The target is an AhpC/TSA family protein from Alistipes, and the binder is a nanobody (VHH).

Target sequence: MKKVLLIWLLAAGFASAGATAQNIALGERVPELKIQTWLDNRQPEPAPTTYIEFFHSTNPACKTSLERLKEITGKSGTKLRVIVVTKEDPAKIAPLLRPYLSERISVGLNAEKSFTAFGVSYLPFGVLTDAKNRTLWMGNSLQINEKLIEQSTR

Starting nanobody: QVQLVESGGGLVQAGGSLRLSCAASGFTDKILDIYWYRQAPGKEREWVAAILTIINLIRYADSVKGRFTISRDNAKNTVYLQMNSLKPEDTAVYYCNVQTRSRGGTYDQYWGQGTQVTVSA

A model of the two together, with the target as the first chain:
């Protein structure tokens, strides 16, 4: 009985573990972002909805994702903020990410622990949360858009 | 008129030292970052050392840690790169780079013309 249950649980865990963040479930609070240093000291402004974007400069799709998120924040006003997190050296990443900084987009530096805590296994990856940091959506950031954000926040 | 002028390059034997200078003039916008970059023939330009002024952070590329030191003299508007224990792999043109933000929020960057460093075996 217990051995059969363990086999089922392990099989279910393996089936779900291969492609997504294991530490995140819809409707539950995300791991705390423990960001000590923000690019240019530009901390996130409050917003009812947050999109957490995991970034690495070696993946060209991450730049495409940032361009899309910049457009989305431009149309969403104060309803959405974007927090870009990075684990690369701040000196390498600052010039690449600084053009995306805005009142709606902030960059968290030295975020290796956040990548681990969220179980990030592919990029570009992001998590949409409500004001209580509960997961509304997660996935490939190239698939996020205004419509999906509106549907997720209803 | 904004100018960045590098100096102090030259030929040195492996194990030797050089001190590069970058004299800055004409800046009216807020300075965010000060970098040294280098570019070897046939390779992409790579960062070497940086001062991120807003967060008061100094960083080095792994290949130069413990050998190179970036410093700044605000009174002279000059940035230095002290290069010790030089290796043939450090042979490159070294560039000073400054990034700024205008009052209107525009980001710009400025490059010097570069100074050649050649390290012989």
């Amino acid at each position: 009985m217990k051995k059969v249950l363990l086999i089922w649980l392990l099989a279910a865990g393996f089936a779900s573990a291969g492609a997504t963040a294991q530490n995140i479930a819809l409707g539950e609070r995300v791991p705390e972002l423990k960001i000590q240093t923000w690019l240019d000291n530009r901390q996130p402004e409050p917003a009812p909805t947050t999109y957490i974007e995991f970034f690495h400069s070696t993946n060209p799709a991450c730049k495409t994702s940032l361009e899309r998120l910049k457009e989305i924040t431009g149309k969403s006003g104060t309803k959405l903020r974007v927090i870009v997190v990075t684990k690369e050296d701040p000196a390498k990443i600052a010039p690449l990410l600084r053009p995306y900084l805005s009142e709606r987009i902030s960059v968290g530096l030295n975020a290796e622990k956040s990548f681990t805590a969220f179980g990030v296994s592919y990029l570009p990856f992001g998590v949409l949360t409500d004001a209580k940091n509960r997961t509304l959506w997660m996935g490939n950031s190239l698939q996020i858009n205004e419509k999906l954000i509106e549907q997720s926040t209803r | 008129q904004v100018q960045l002028v590098e100096s102090g390059g030259g030929l040195v034997q492996a194990g030797g030292s050089l001190r590069l200078s970058c004299a800055a003039s004409g800046f009216t916008d807020k300075i965010l970052d000060i970098y040294w970059y280098r570019q070897a023939p046939g390779k992409e330009r790579e960062w070497v050392a940086a001062i991120l002024t807003i967060i008061n952070l100094i960083r080095y590329a792994d290949s130069v840690k413990g050998r190179f030191t970036i410093s700044r003299d605000n009174a002279k508007n000059t940035v230095y790169l002290q290069m010790n224990s030089l290796k043939p792999e450090d042979t490159a043109v070294y560039y000073c780079n400054v990034q700024t933000r205008s009052r209107g929020g525009t980001y710009d960057q400025y490059w010097g013309q570069g100074t050649q460093v050649t390290v012989s075996a």

Numbering runs sequentially along each chain, without an antibody scheme. The target site has two parts: a loop from T37 to R42, which includes the acidic D40, and a mostly helical stretch where the nonpolar P90, A91 and P95 lie between the charged D89 and R98. All structures and effects here are computed predictions, and real binding may differ. Each step is compared with the parent sequence, the best design so far.

## Step 1: positions 54 and 101

I54D+R101T gives a large predicted loss. In CDR2, I54 rests against target D40 and N41, and its backbone hydrogen-bonds to N41. Aspartate loses N41 and puts a negative charge beside D40, while threonine in CDR3 finds no stable partner. Repulsion is a plausible cause, though the replacements are not tested separately.

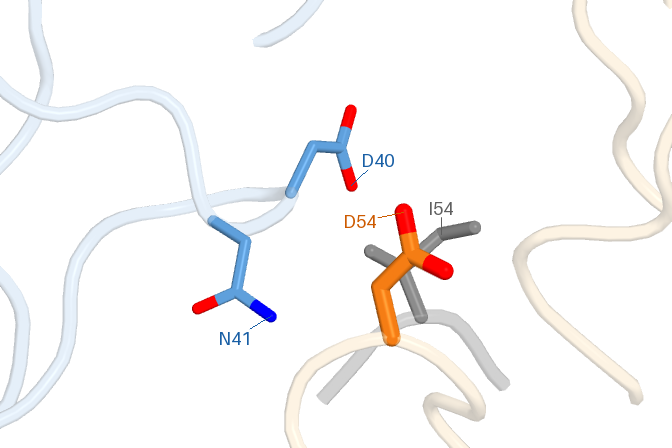
I54D near target D40 and N41, with the old side chain in gray, the new in orange and target residues in blue. The close-ups each come from a single predicted structure, whose polar contacts are dashed; the discussion ignores those that don't recur across predictions.

## Step 2: position 54

I54F ranks lower. The ring keeps the backbone bond to target N41 and reaches L39 and L109, but binder L57 loses touch with target P90. Extra bulk here may shift the rest of CDR2.

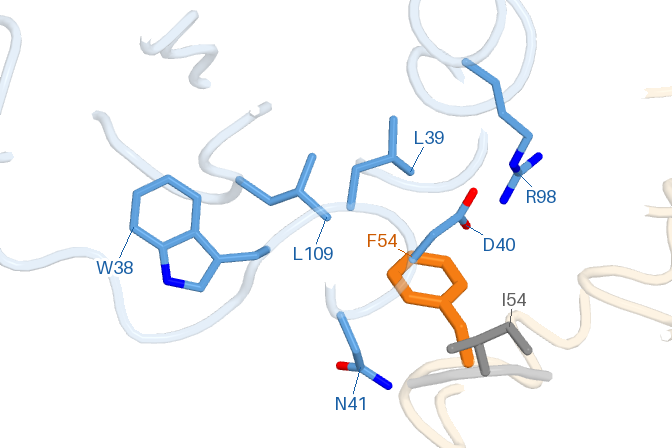
I54F among target L39, D40, N41 and L109.

## Step 3: positions 32, 54 and 55

The predicted effect of L32E+I54T+I55L is negative. The CDR2 replacements keep their predecessors' contacts, although binder L57 again leaves target P90. In CDR1, glutamate gives up leucine's contact with target R98 and sits near the like-charged D40, making it the likeliest suspect.

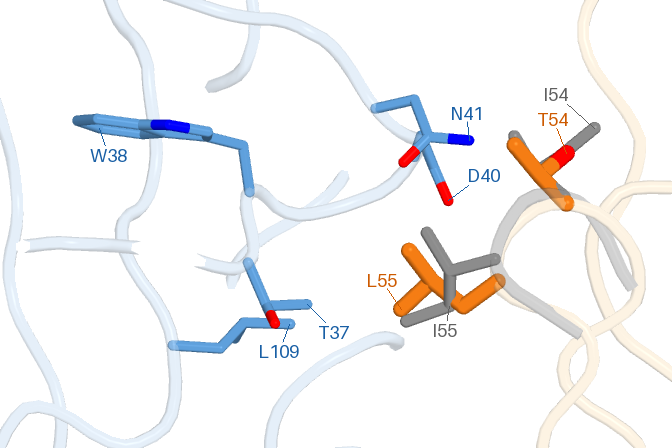
I55L and I54T beside target T37, D40 and N41.

## Step 4: positions 35, 52 and 55

Y35A+L52I+I55T ranks far lower. The parent's Y35 lies against target A91 and P95 and hydrogen-bonds to the A91 backbone, while L52 covers target P90 and A91, and I55 meets target T37. The variant cannot be placed reliably, so its contacts are unknown. Removing the tyrosine ring may leave a gap.

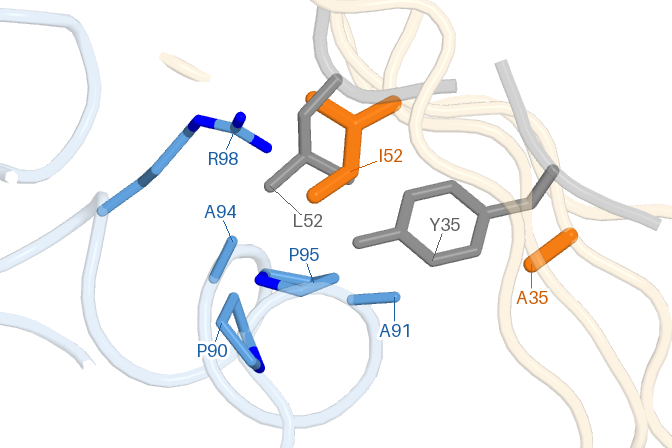
L52I and Y35A near target P90, A91 and P95.

## Step 5: positions 35 and 59

Y35R+R59M is expected to be a weaker binder. Arginine at 35 preserves the bond to the target's A91 backbone but brings positive charge near target R98. Methionine still touches target D89, yet cannot form the salt bridge that binder R59 makes there. Either change in charge could contribute.

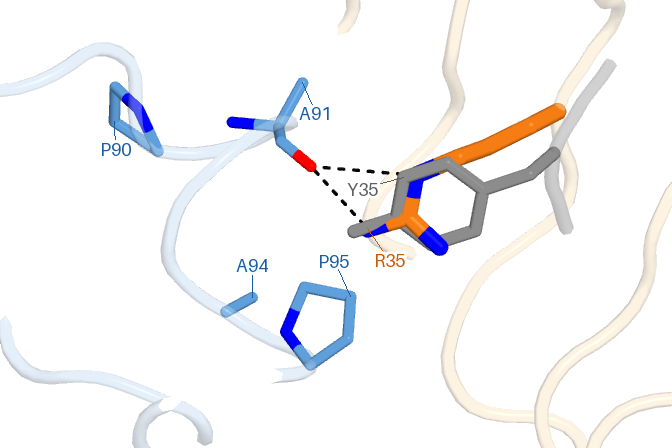
Y35R facing target P90, A91, A94 and P95.

## Step 6: positions 33, 35 and 107

With D33S+Y35Q+Y107K, the predicted loss is large, and no dependable complex emerges. Besides the ring at 35, the binder gives up the D33 salt bridge to target R98, and Y107, which leans on R98 and hydrogen-bonds to target R42. Lysine may be unwelcome between those arginines.

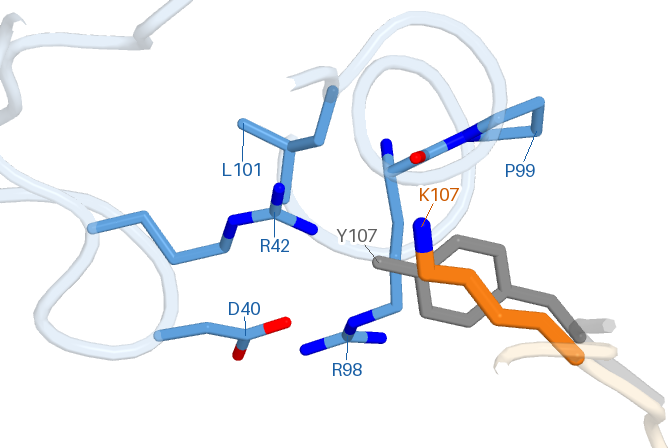
Y107K laid onto the parent's pose, near target D40, R42 and R98.

## Step 7: positions 33 and 35

D33L+Y35F ranks far lower, with its position on the target uncertain. Leucine cannot pair with the charge of target R98, and phenylalanine lacks the hydroxyl for bonding to the target's A91 backbone. Nonpolar bulk apparently cannot replace both polar groups at once.

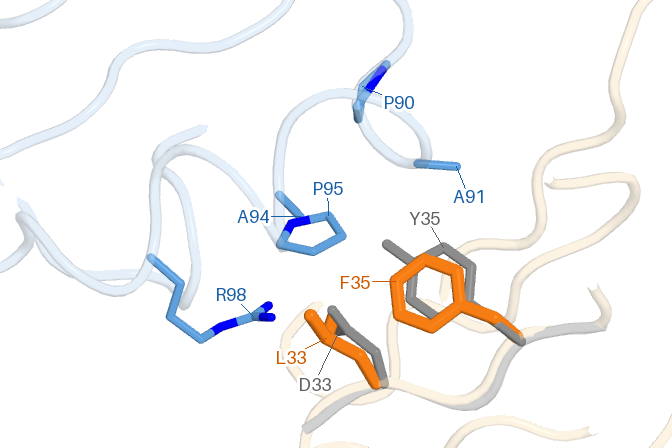
Y35F and D33L overlaid on the parent's pose, with target A91, P95 and R98.

## Step 8: positions 32, 52 and 59

The predicted effect of L32I+L52G+R59V is strongly negative, and the binding geometry is unresolved. Isoleucine is a modest change beside target R98. Glycine, however, removes the side chain covering target P90 and A91, and valine cannot form a salt bridge to target D89, so these seem the likelier causes.

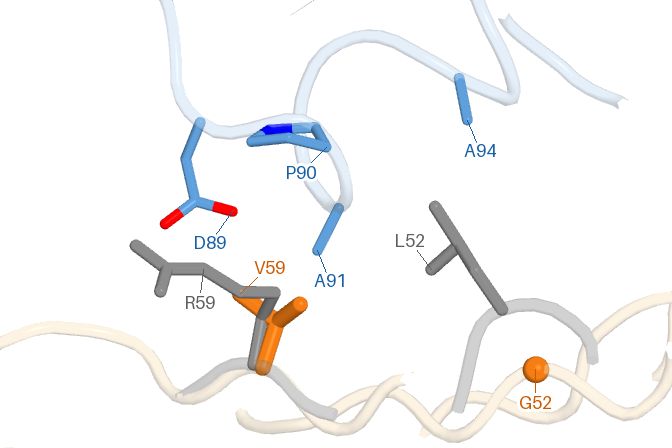
R59V and L52G set on the parent's pose, by target D89, P90 and A91.

## Step 9: positions 33 and 54

D33S+I54T brings a predicted gain and becomes the parent sequence. Serine trades the salt bridge with target R98 for a hydrogen bond and removes a negative charge near target D40. Threonine hydrogen-bonds to D40 instead of N41, which binder I55 now touches. Neutral polar groups plausibly suit this mixed-charge surface. Both replacements appeared in lower-ranking variants (steps 3 and 6), so a combination's result need not apply to each member.

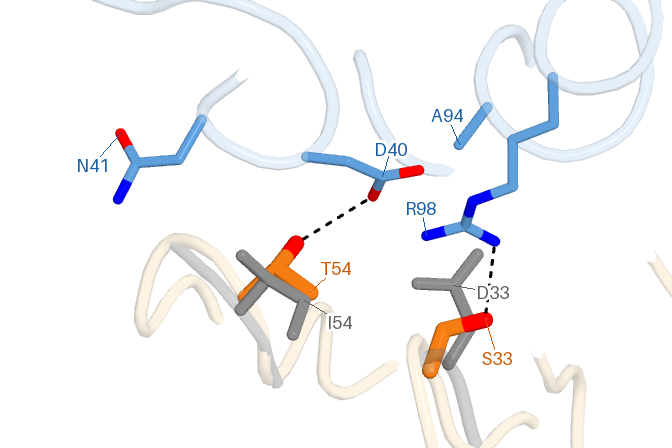
I54T and D33S with target D40, N41 and R98.

## Step 10: positions 33, 52 and 107

A large predicted loss follows S33L+L52A+Y107T, with no trustworthy placement. Leucine cannot make serine's hydrogen bond to target R98, and the smaller residues at 52 and 107 probably cover less of target P90 and R98, respectively.

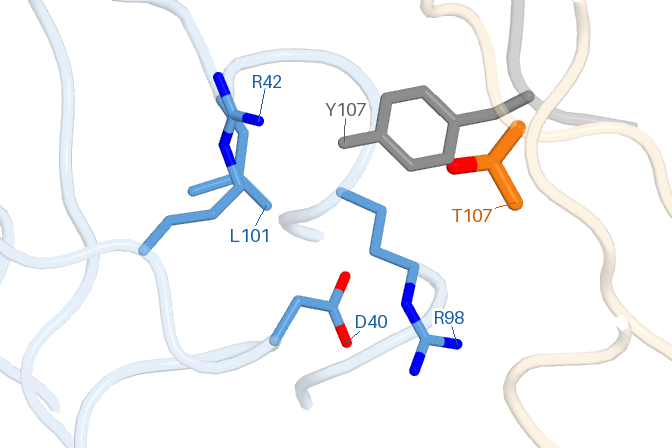
Y107T superimposed on the parent's pose, near target R42, R98 and L101.

## Step 11: position 35

Y35W alone is expected to make a much weaker binder. Tyrosine fits against target A91 and P95, whereas the variant has no reliable arrangement to inspect. Tryptophan is larger and lacks the hydroxyl, suggesting that this position needs tyrosine's particular shape and hydrogen bonding.

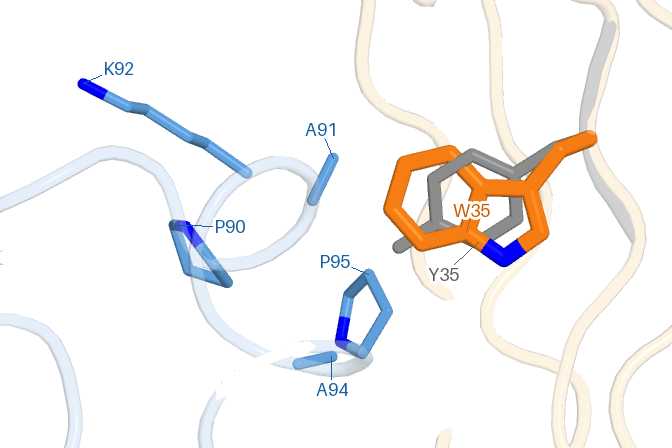
Y35W laid onto the parent's pose, facing target A91, A94 and P95.

## Step 12: position 32

L32I ranks higher and is carried forward. Isoleucine stays against target R98 and adds a hydrogen bond to it through the backbone. Binder R101 also gains a salt bridge with target D40, while approaching the like-charged R98. Branching closer to the backbone may subtly reposition the loops.

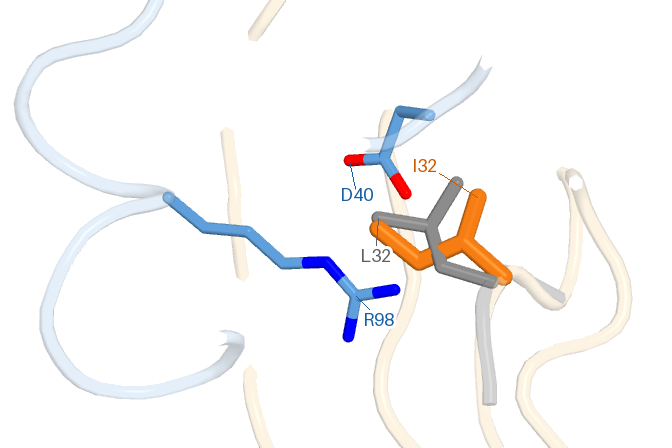
L32I beside target D40 and R98.

## Step 13: positions 32, 53 and 107

For I32L+T53I+Y107F the predicted effect is positive, making it the new parent sequence. The restored leucine loses the backbone bond but touches target D40 and R98. Position 53 has no lasting target contact before or after. Phenylalanine keeps tyrosine's contacts with target R98 and P99 and extends to P95, which binder Q99 also meets, and binder R101 sheds its charge conflict with R98. Better packing along the helix may explain the gain, but no replacement is isolated.

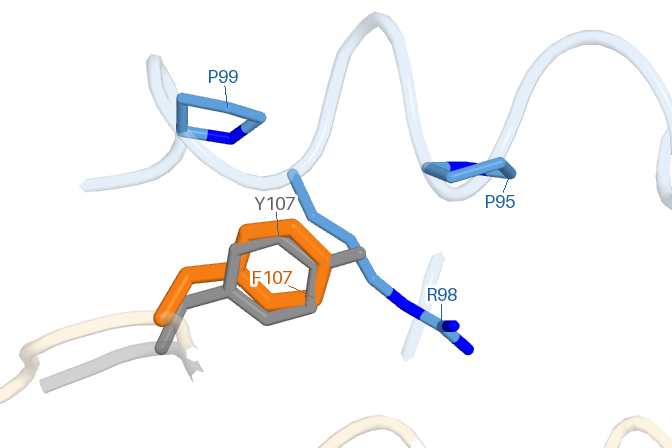
Y107F against target P95, R98 and P99.

## Step 14: position 107

F107V produces a predicted loss. Valine retains target R98 but loses P95 and P99, and binder R101 no longer hydrogen-bonds to the R98 backbone. The short side chain seems unable to span this patch.

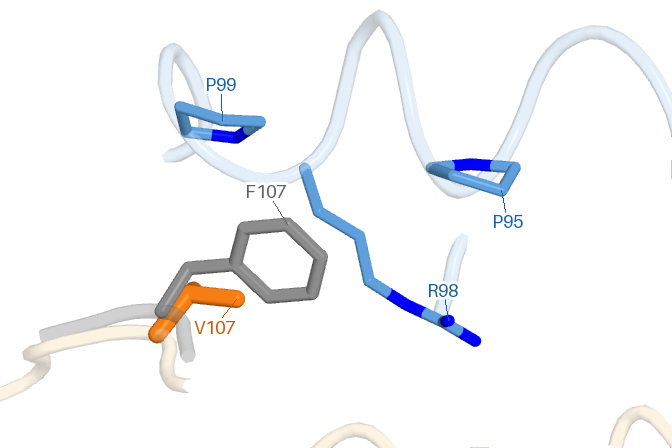
F107V with target P95, R98 and P99.

## Step 15: position 52

L52F leaves the ranking essentially unchanged, so the parent keeps leucine. The ring adds target A94 to P90 and A91, and binder I55 reaches target N41, but binder T54 loses its hydrogen bond to target D40. These changes may cancel.

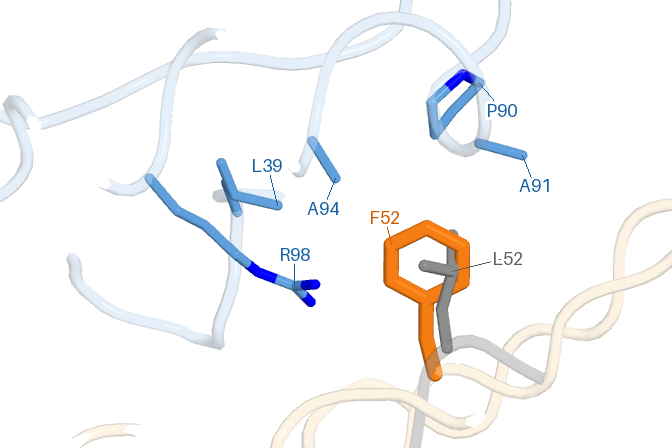
L52F near target P90, A91 and A94.

## Step 16: positions 101 and 107

R101D+F107M ranks far lower. Aspartate turns a charge conflict with target R42 into a salt bridge, but forfeits arginine's bridge to target D40, its bond to the R98 backbone and its contact with target L101. Methionine, like valine, misses target P95 and P99. The new charge pair apparently cannot offset these combined losses.

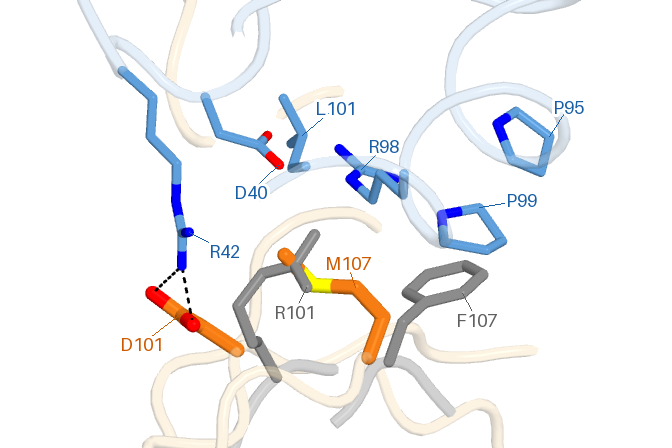
F107M and R101D among target D40, R42, P95, R98 and P99.

## The resulting design

The best design comes from step 13 and ranks far higher than the start, with a confidently predicted interface. It carries D33S+T53I+I54T+Y107F.

Final sequence: QVQLVESGGGLVQAGGSLRLSCAASGFTDKILSIYWYRQAPGKEREWVAAILITINLIRYADSVKGRFTISRDNAKNTVYLQMNSLKPEDTAVYYCNVQTRSRGGTFDQYWGQGTQVTVSA

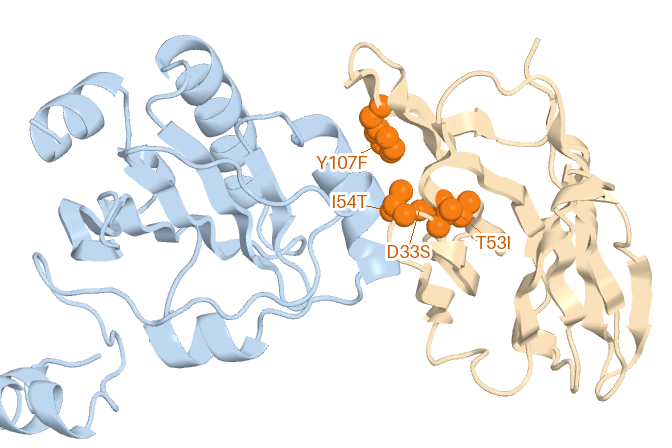
The final complex, with the target in pale blue, the binder in pale orange and side chains that differ from the start as orange spheres.

## What this target wants from a binder

Along the target's helical stretch, the predictions favor nonpolar cover with well-placed polar groups. Binder Y35 supplies a ring and a hydrogen bond at target A91, and every variant replacing it ranks lower. A sizeable hydrophobic residue at 52, leucine or phenylalanine, covers target P90 and A91, supported by binder W47 and L57, neither of which is varied. Binder R59 pairs with target D89, and phenylalanine at 107 spans target P95, R98 and P99.

Around target D40 and R98, the favored binder has leucine or isoleucine at 32, small neutral hydrogen-bonding residues at 33 and 54, and arginine at 101. The predictions argue against acidic residues near target D40, a bulky ring at 54, new positive charge at 35 or 107, and small side chains at 52 or 107. Several of these preferences rest on combined replacements and are less certain than those tested alone.